An exposed phenylalanine on a target helix gives this site its character: a greasy, aromatic patch with charged residues close around it. The target is a DUF2846 domain-containing protein from Paraburkholderia, and the binder is a 69-residue helical minibinder. None of the binders described here has been made or tested in a laboratory; their structures and their effects on binding are all computed.

Target sequence: MAVATISVAACGATPAERVPFRAVPAERIVKAGYTEPGGGKIAVDVRRERTDNVVVRFRDVLVYVDGERVTDLMNGEYVVFFLSPGVHRLAVSTQFDPVRELQFLVTADPRYTNRASVTFKPDHRVELRRVAQ
Starting design: SERELRNKREMLKNAREILQGARDEIRKEGGKLSESDLQGLRDIIEVKERLIPRLKREIARLEREIAQQ

Predicted starting complex, target first:
Amino acid sequence: MAVATISVAACGATPAERVPFRAVPAERIVKAGYTEPGGGKIAVDVRRERTDNVVVRFRDVLVYVDGERVTDLMNGEYVVFFLSPGVHRLAVSTQFDPVRELQFLVTADPRYTNRASVTFKPDHRVELRRVAQ
Amino acid sequence: SERELRNKREMLKNAREILQGARDEIRKEGGKLSESDLQGLRDIIEVKERLIPRLKREIARLEREIAQQ
């Protein structure tokens, strides 16, 4: 029992280094209608991965849905949009980068994950990618 | 509107936090940073230094508009 406890703690602990993502506060959602559930809309999770890179962790990431700026994302934040099924334009920018746009199929099909990830490349350019299931 | 005012106040809070964080990073780690990294932080600081007075003006305008309702 004691030996297994030590082994379990060492092996199965922990994503203790993985800090939970924080939701964007409602006060930073600048456009109504994108974060309210209902009407057959599907949850779409967009999250900005944490980084310690000093140049990029302090940048704003601006988030657009179908050409409208809806919110920003700080380092380690996420937002959940509720969007109709079908193809939407998800896009991000910073104050230094051109807009990076992704044609994003929002679907109820359980084979697909409705999640996108925002990261920064080594050259500090922002990226937006669909997360594979 | 009151929603827009709350939005601008939150943006101001975030801009101030970022500005302070970037300044603190240069102060604490500046001797270890490459010139490219230092310039990246200075660029962010400059952006926030210009944004904050603009947000303050927008907030004051919205406060006046709401008070006149």

The phenylalanine is F58 of the target. Around it lie the target's V54 and V55, the charged R57, R59 and D60, and a second aromatic, F96. One edge of the site is formed by the target's E27, R28, I29 and V30, with D72 and M74 nearby, and another by P122, D123 and H124. The starting design meets this surface with its first two helices. In helix 1, N7 hydrogen-bonds to the backbone of target E27 and rests on V30, E10 forms a salt bridge with target R28, N14 lies against R28 and M74, I18 against F58 and M74, and E25 pairs with R57. In helix 2, D37 and L41 cover the valines, L41 and I44 reach F58, D43 and I44 meet F96, and K48 forms a salt bridge with D60. This design is the first incumbent.

The first variant carries R3F + I44Y. In the incumbent, binder R3, near the start of helix 1, only grazes the target's I29 to A32 stretch, while binder I44, in helix 2, sits against target F58, R59 and F96. The variant is a poorer predicted binder, and the incumbent stays. No pose is firm enough to show what the new side chains touch. A larger, more polar tyrosine may suit the space filled by I44 less well, but the two mutations are not separated here.

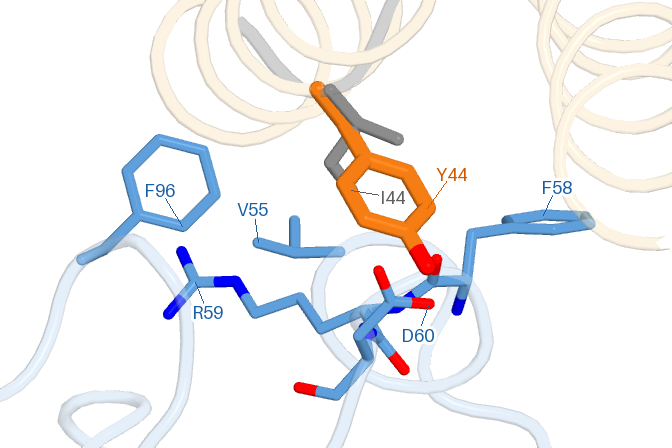
Close-up of I44Y laid onto the earlier pose, with the old binder side chain in gray, the new one in orange and target residues V55, F58, R59, D60 and F96 in blue. Only one of the repeated predictions is pictured each time, with dashes for its possible hydrogen bonds; the discussion ignores those that don't recur across predictions.

The next variant is S36F, at the beginning of helix 2, where the binder's serine has no lasting contact with the target. It is a better predicted binder than the incumbent and replaces it. F36 now lies against target D123 and H124. Nearby, binder L33 reaches V54, D37 gains a hydrogen bond to H124, and L41 touches V55. The likely reason is that a large aromatic side chain covers target surface that a small serine leaves open.

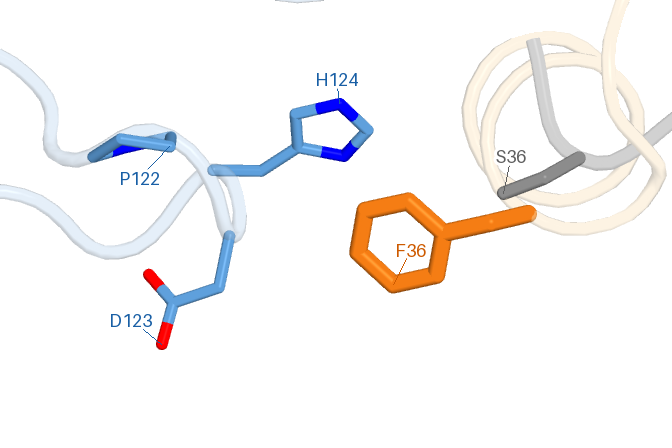
Close-up of S36F beside target residues P122, D123 and H124.

F36Y + K48L is then made on the S36F design. Binder F36 covers target D123 and H124, and binder K48, farther along helix 2, holds its salt bridge with target D60. The pair makes a far poorer predicted binder, so both original residues remain. Neither new side chain has a dependable placement. Leucine cannot pair with the acidic D60, which is a plausible part of the loss, although the tyrosine's share is unknown.

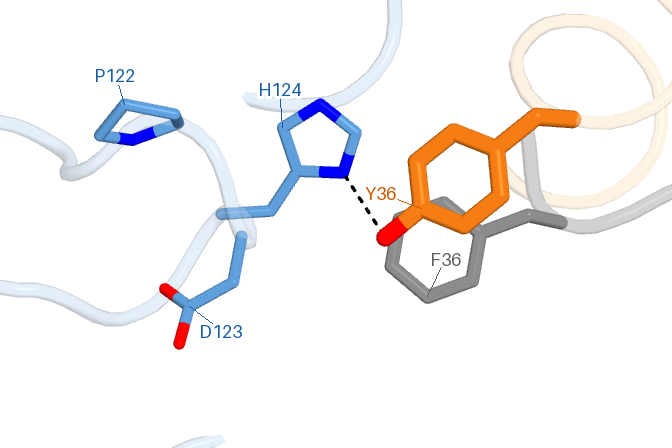
Close-up of F36Y beside target residues P122, D123 and H124.

D37Y changes the binder's aspartate in helix 2, which rests on target V54 and V55 and hydrogen-bonds to H124. With tyrosine there, the design is a far poorer predicted binder, and D37 is kept. The prediction gives no trustworthy contacts for Y37. Tyrosine is much bulkier than aspartate and lacks its negative charge, so it probably cannot stand in for the small acid beside H124.

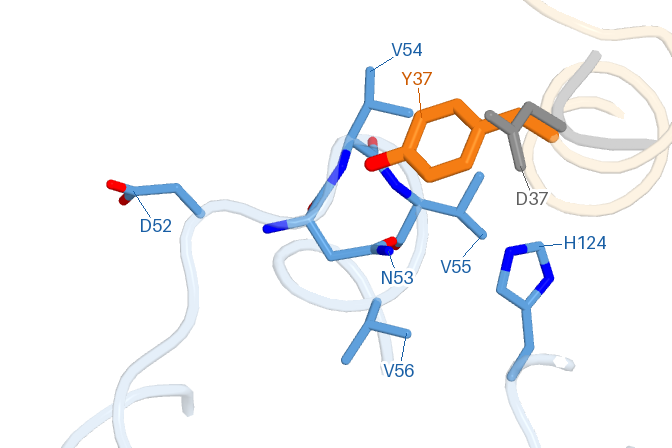
Close-up of D37Y laid onto the earlier pose, with target residues D52, N53, V54, V55, V56 and H124.

I44V takes a single methylene group from the binder's isoleucine, which packs in the incumbent against target V55, F58, R59 and F96. The shortened side chain leaves a poorer predicted binder, and I44 stays. The contacts of V44 cannot be read reliably. Valine is just as greasy but smaller, so the inference is that it fills the space between the target's two phenylalanines less completely.

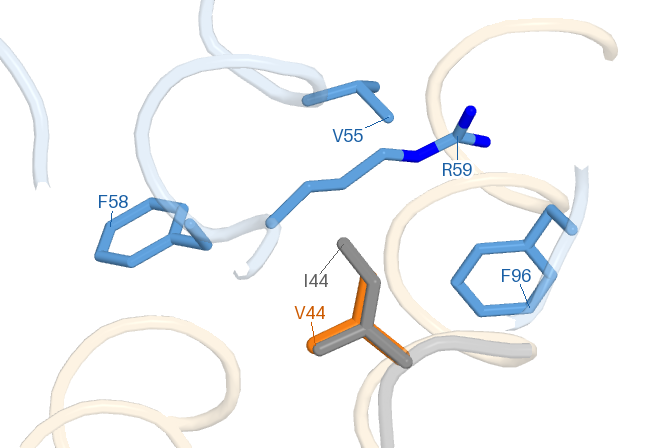
Close-up of I44V among target residues V55, F58, R59 and F96.

D37K returns to the aspartate that touches target V54 and V55 and hydrogen-bonds to H124, this time exchanging a negative charge for a positive one. This, too, is a far poorer predicted binder, and the incumbent is unchanged. K37 has no settled position in the model. Lysine is longer than aspartate and opposite in charge; like tyrosine, it lacks the compact acid that the incumbent places next to H124.

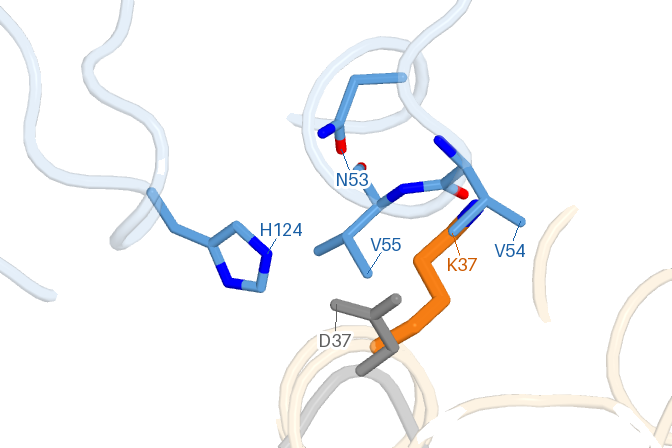
Close-up of D37K laid onto the earlier pose, with target residues N53, V54, V55 and H124.

In N7H, the mutation falls in helix 1, where the binder's asparagine hydrogen-bonds to the backbone of target E27. The variant is neither a better nor a poorer predicted binder to any meaningful degree, and N7 is retained. H7 lies against target E27, R28 and V30, without the former hydrogen bond. Broader contact from the larger ring may roughly repay the lost polar one.

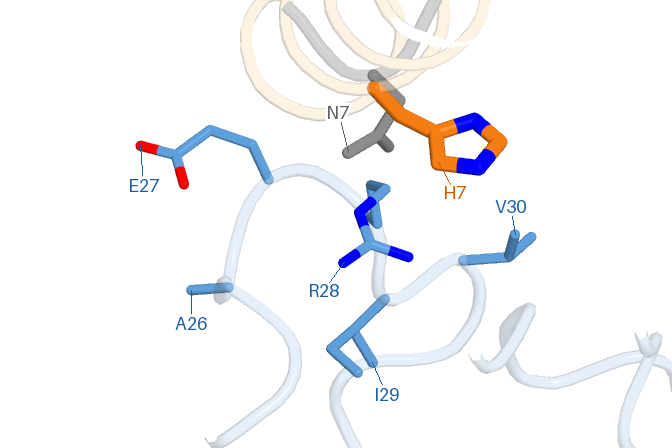
Close-up of N7H with target residues A26, E27, R28, I29 and V30.

G21A adds one methyl group in helix 1, at a glycine that comes only lightly near target F58. The result is about as good a predicted binder as the incumbent, which therefore stands. A21 does settle against F58, and binder L41 picks up V54. In exchange, I18 loses M74, E25 loses its packing on F58, and I44 loses R59. The small hydrophobic gain appears to be offset by these losses around it.

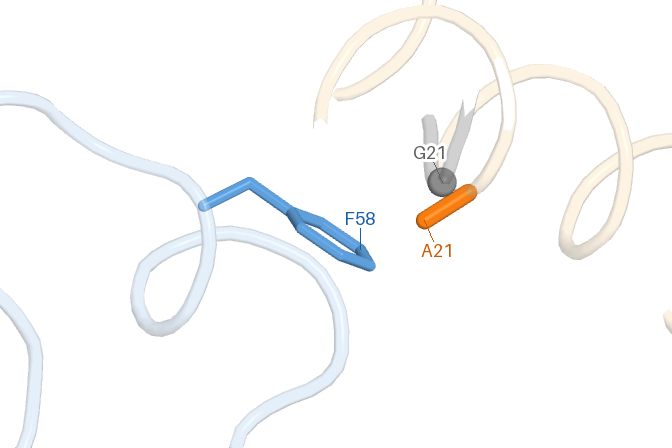
Close-up of G21A beside target residue F58.

L41M replaces a branched hydrophobic side chain in helix 2 with a linear one; the binder's leucine packs on target V55 and F58. The variant is a poorer predicted binder, so L41 is kept. M41 still reaches F58 and adds V54 but gives up V55, while I18 loses M74, F36 loses D123, and D37 loses V54. Methionine is also hydrophobic, so polarity does not explain the result; its more flexible chain may hold this part of the interface less firmly.

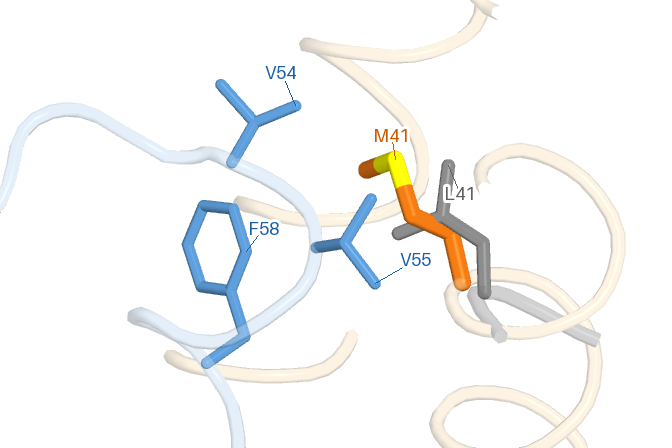
Close-up of L41M with target residues V54, V55 and F58.

The following variant combines R3N + L41K. Binder R3 hydrogen-bonds to the backbone of target I29 in the incumbent, and L41 packs on V55 and F58. Together the mutations give a far poorer predicted binder, and neither is adopted. No reliable contacts emerge for either new residue. Placing a charged lysine against a valine and a phenylalanine is a likely source of trouble, but the change at R3 could contribute as well.

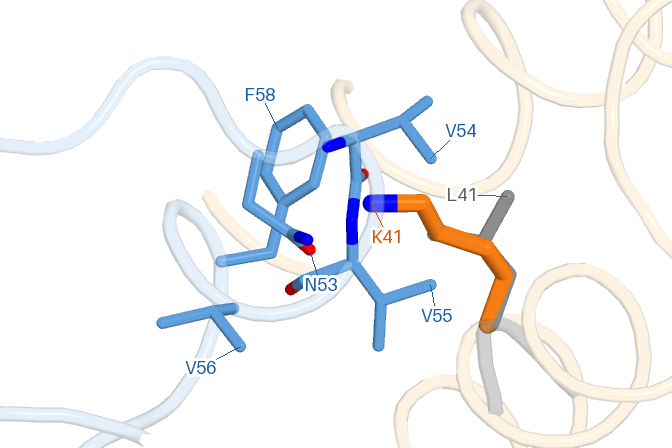
Close-up of L41K laid onto the earlier pose, with target residues N53, V54, V55, V56 and F58.

L33I + F36L alters two neighboring parts of the binder: L33, in the loop between the helices, which packs on target V54, and F36, which covers D123 and H124. The double variant is a poorer predicted binder, and the incumbent holds. I33 now only brushes V54, and L36 keeps H124 but not D123. Binder I44 loses R59, and K28 comes close to target R57, which has the same charge. Leucine has no aromatic ring and covers less surface than phenylalanine, though the loop mutation may share the blame.

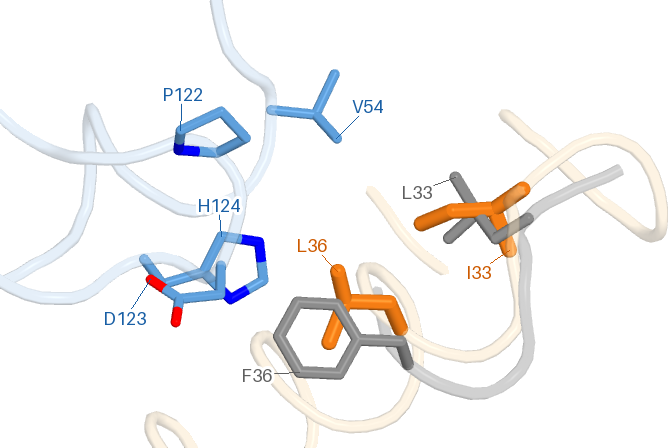
Close-up of F36L and L33I with target residues V54, P122, D123 and H124.

A22F + F36S pairs a mutation in helix 1 with one in helix 2. Binder A22 scarcely meets target F58, whereas F36 packs on D123 and H124. The variant is a far poorer predicted binder and is set aside. Its new side chains cannot be placed with any assurance. F36S alone would simply restore the starting design, which trails the incumbent by less than this, so the bulky phenylalanine at position 22 probably adds to the harm.

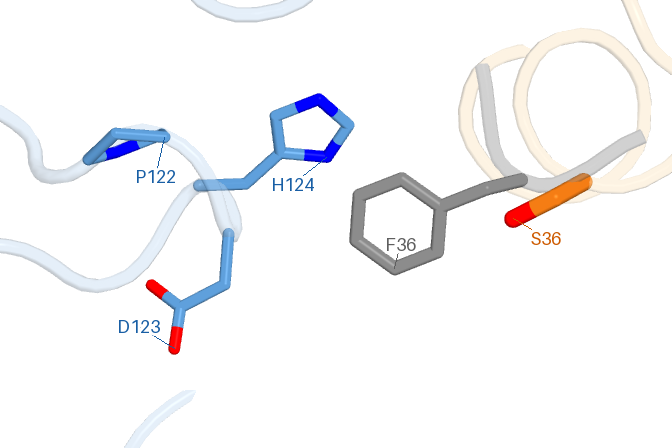
Close-up of F36S laid onto the earlier pose, with target residues P122, D123 and H124.

N7K puts a long, positively charged side chain where the binder's asparagine hydrogen-bonds to the backbone of target E27. It is a poorer predicted binder, and N7 remains. K7 has no contacts that can be trusted. Target R28 is close by and also positive, so repulsion may cancel any attraction to E27; the uncharged histidine contacts tried earlier at this position carried no such clear cost.

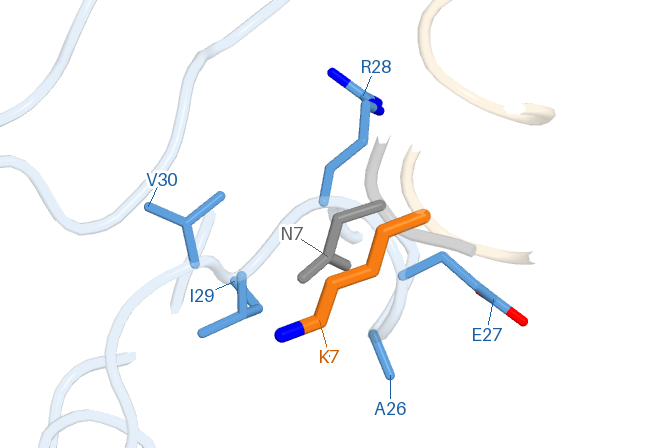
Close-up of N7K with target residues A26, E27, R28, I29 and V30.

N14Q lengthens an amide side chain in the middle of helix 1. The binder's asparagine makes only marginal contact with target R28. The variant is a better predicted binder and becomes the incumbent, now carrying S36F and N14Q. Q14 hydrogen-bonds to R28 and D72 and packs on R28 and M74, while I18 shifts its contact from F58 to D60. Since the chemical group is the same, the extra reach is the likely advantage.

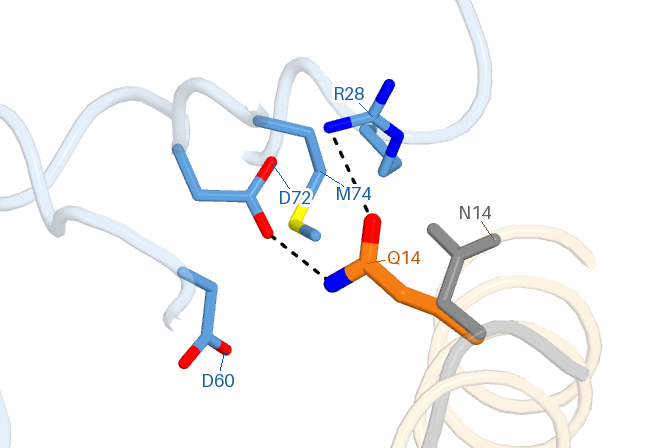
Close-up of N14Q with target residues R28, D60, D72 and M74.

M11F + E29Q changes two binder residues in helix 1, neither of which has a consistent contact with the target. The pair is a better predicted binder, so both mutations join the incumbent. F11 packs on target R28 and V30, while Q29 still touches nothing steadily. Q14 gives up its contacts with R28 but keeps D72, and L33 loses V54. The new aromatic surface at position 11 is the most visible possible reason, although no variant tests it apart from E29Q.

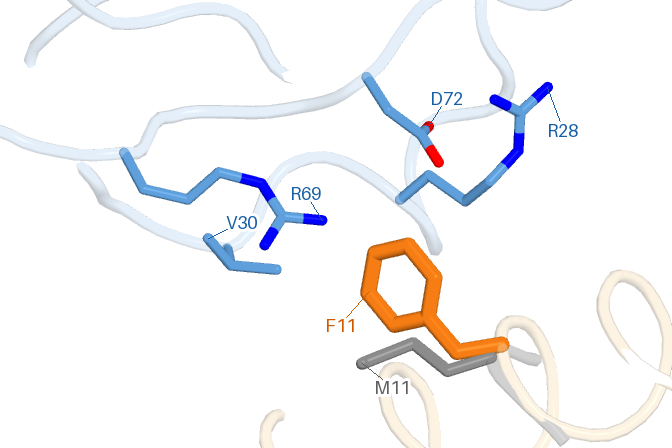
Close-up of M11F with target residues R28, V30, R69 and D72.

F11P + A22K is tried on that design. Binder F11 packs on target R28 and V30, and A22 lightly approaches F58. The outcome is a far poorer predicted binder, and both residues are retained. Neither replacement has a clear position against the target. Proline tends to break a helix, and position 11 lies within helix 1, so damage to the binder's own shape is a reasonable suspicion; the effect of the lysine cannot be separated.

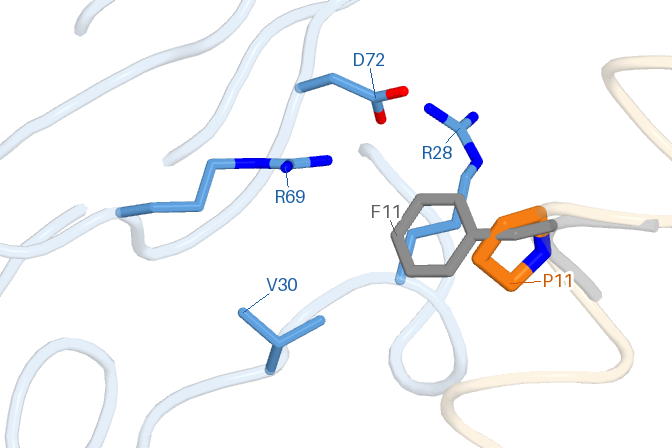
Close-up of F11P laid onto the earlier pose, with target residues R28, V30, R69 and D72.

V47H concerns the binder's valine in helix 2, which packs on target F96. The swap yields a predicted binder essentially level with the incumbent, and V47 stays. H47 keeps F96 and also touches Q95. An aromatic ring can rest against F96 much as valine does, and the added contact brings no clear predicted benefit.

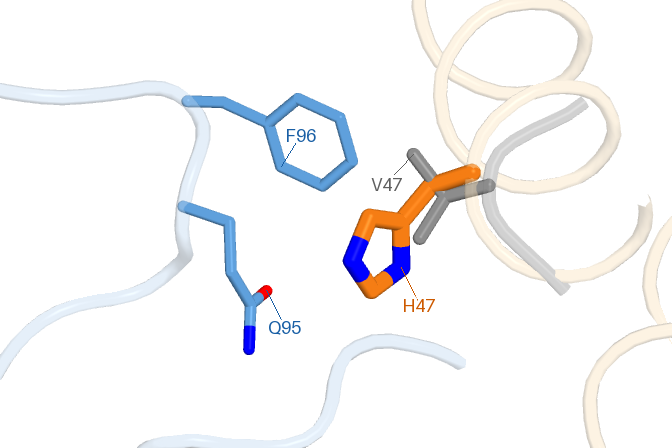
Close-up of V47H beside target residues Q95 and F96.

A22V enlarges the binder's alanine in helix 1, which makes only slight contact with target F58. The variant is a better predicted binder and becomes the incumbent. V22 packs on F58, L33 again reaches V54, and I18 loses D60. A modest increase in hydrophobic surface facing the phenylalanine is the probable cause.

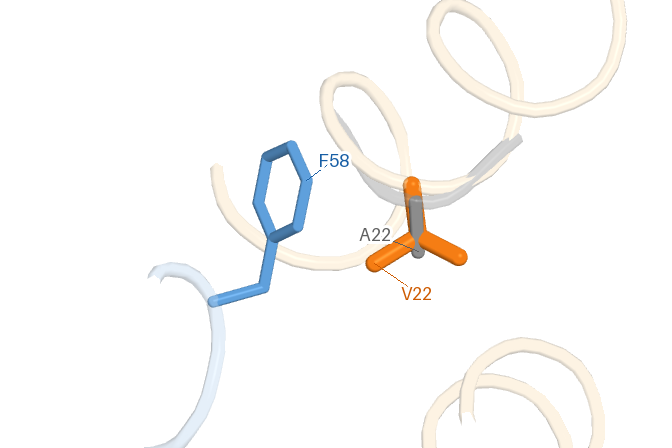
Close-up of A22V beside target residue F58.

V22W enlarges the same position further, replacing the valine that packs on F58 with the bulkiest natural side chain. It is a far poorer predicted binder, and V22 is kept. W22 finds no convincing place in the prediction. Tryptophan is hydrophobic too, so its size is the likelier problem: the space beside F58 seems to accept valine but not a large ring system.

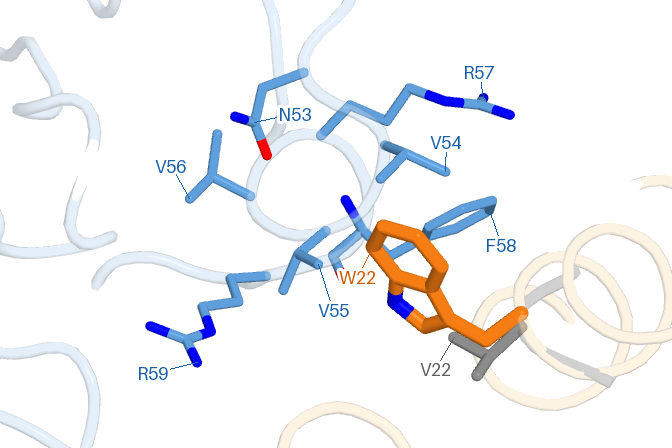
Close-up of V22W laid onto the earlier pose, with target residues N53, V54, V55, V56, R57, F58 and R59.

The best design is therefore the one carrying S36F + N14Q + M11F + E29Q + A22V, and it is a far better predicted binder than the starting design.

Final design: SERELRNKREFLKQAREILQGVRDEIRKQGGKLSEFDLQGLRDIIEVKERLIPRLKREIARLEREIAQQ

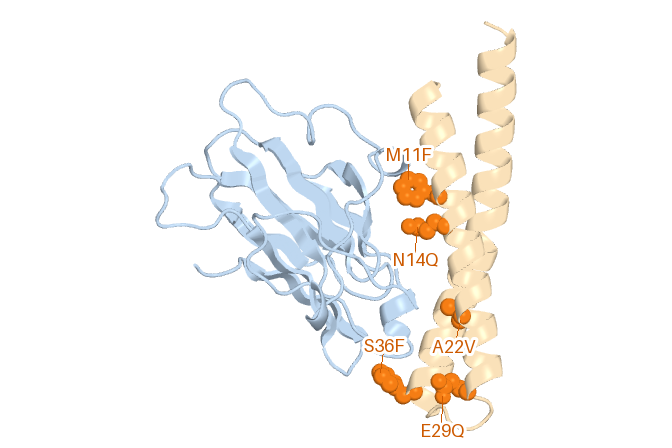
The whole final complex, with the target in pale blue, the binder in pale orange and the side chains that differ from the starting design as orange spheres.

What the predictions favor at this target is a hydrophobic center framed by well-placed polar and charged contacts. Around target F58, V54 and V55, they favor leucine at binder position 41 and valine at 22. Methionine at 41 is predicted to be poorer. Alanine at 22 is too small to make much contact, while tryptophan appears too large; phenylalanine and lysine also fare badly there, though only alongside other mutations. Isoleucine suits position 44, between F58 and F96, better than valine, and tyrosine does poorly there in a pair. Position 47, against F96, accepts valine or histidine, and position 21 accepts glycine or alanine.

At the D123 and H124 edge, phenylalanine at position 36 is favored over serine. Leucine and tyrosine look unpromising, but each was tried only with a second mutation. Beside it, aspartate at 37 is the firmest polar preference, since both tyrosine and lysine are predicted to be far poorer. Lysine at 48 matches the acidic D60, and its replacement by leucine coincides with a large predicted loss, again in a pair.

Along the E27 to V30 edge, position 7 favors a side chain without a full positive charge: asparagine and histidine are nearly equal, and lysine is poorer. Glutamine at 14 is favored over asparagine because it can reach D72. Phenylalanine at 11 is promising, with the caution that it arrived together with E29Q, and proline there is best avoided. R3 hydrogen-bonds to the backbone of I29, but its replacements were tested only in pairs, so its importance remains open. E10 beside R28, E25 paired with R57, and D43 against F96 were never varied; keeping them is sensible but untested. Binder K28 lies close to target R57, a like-charged pairing that may be a remaining weakness.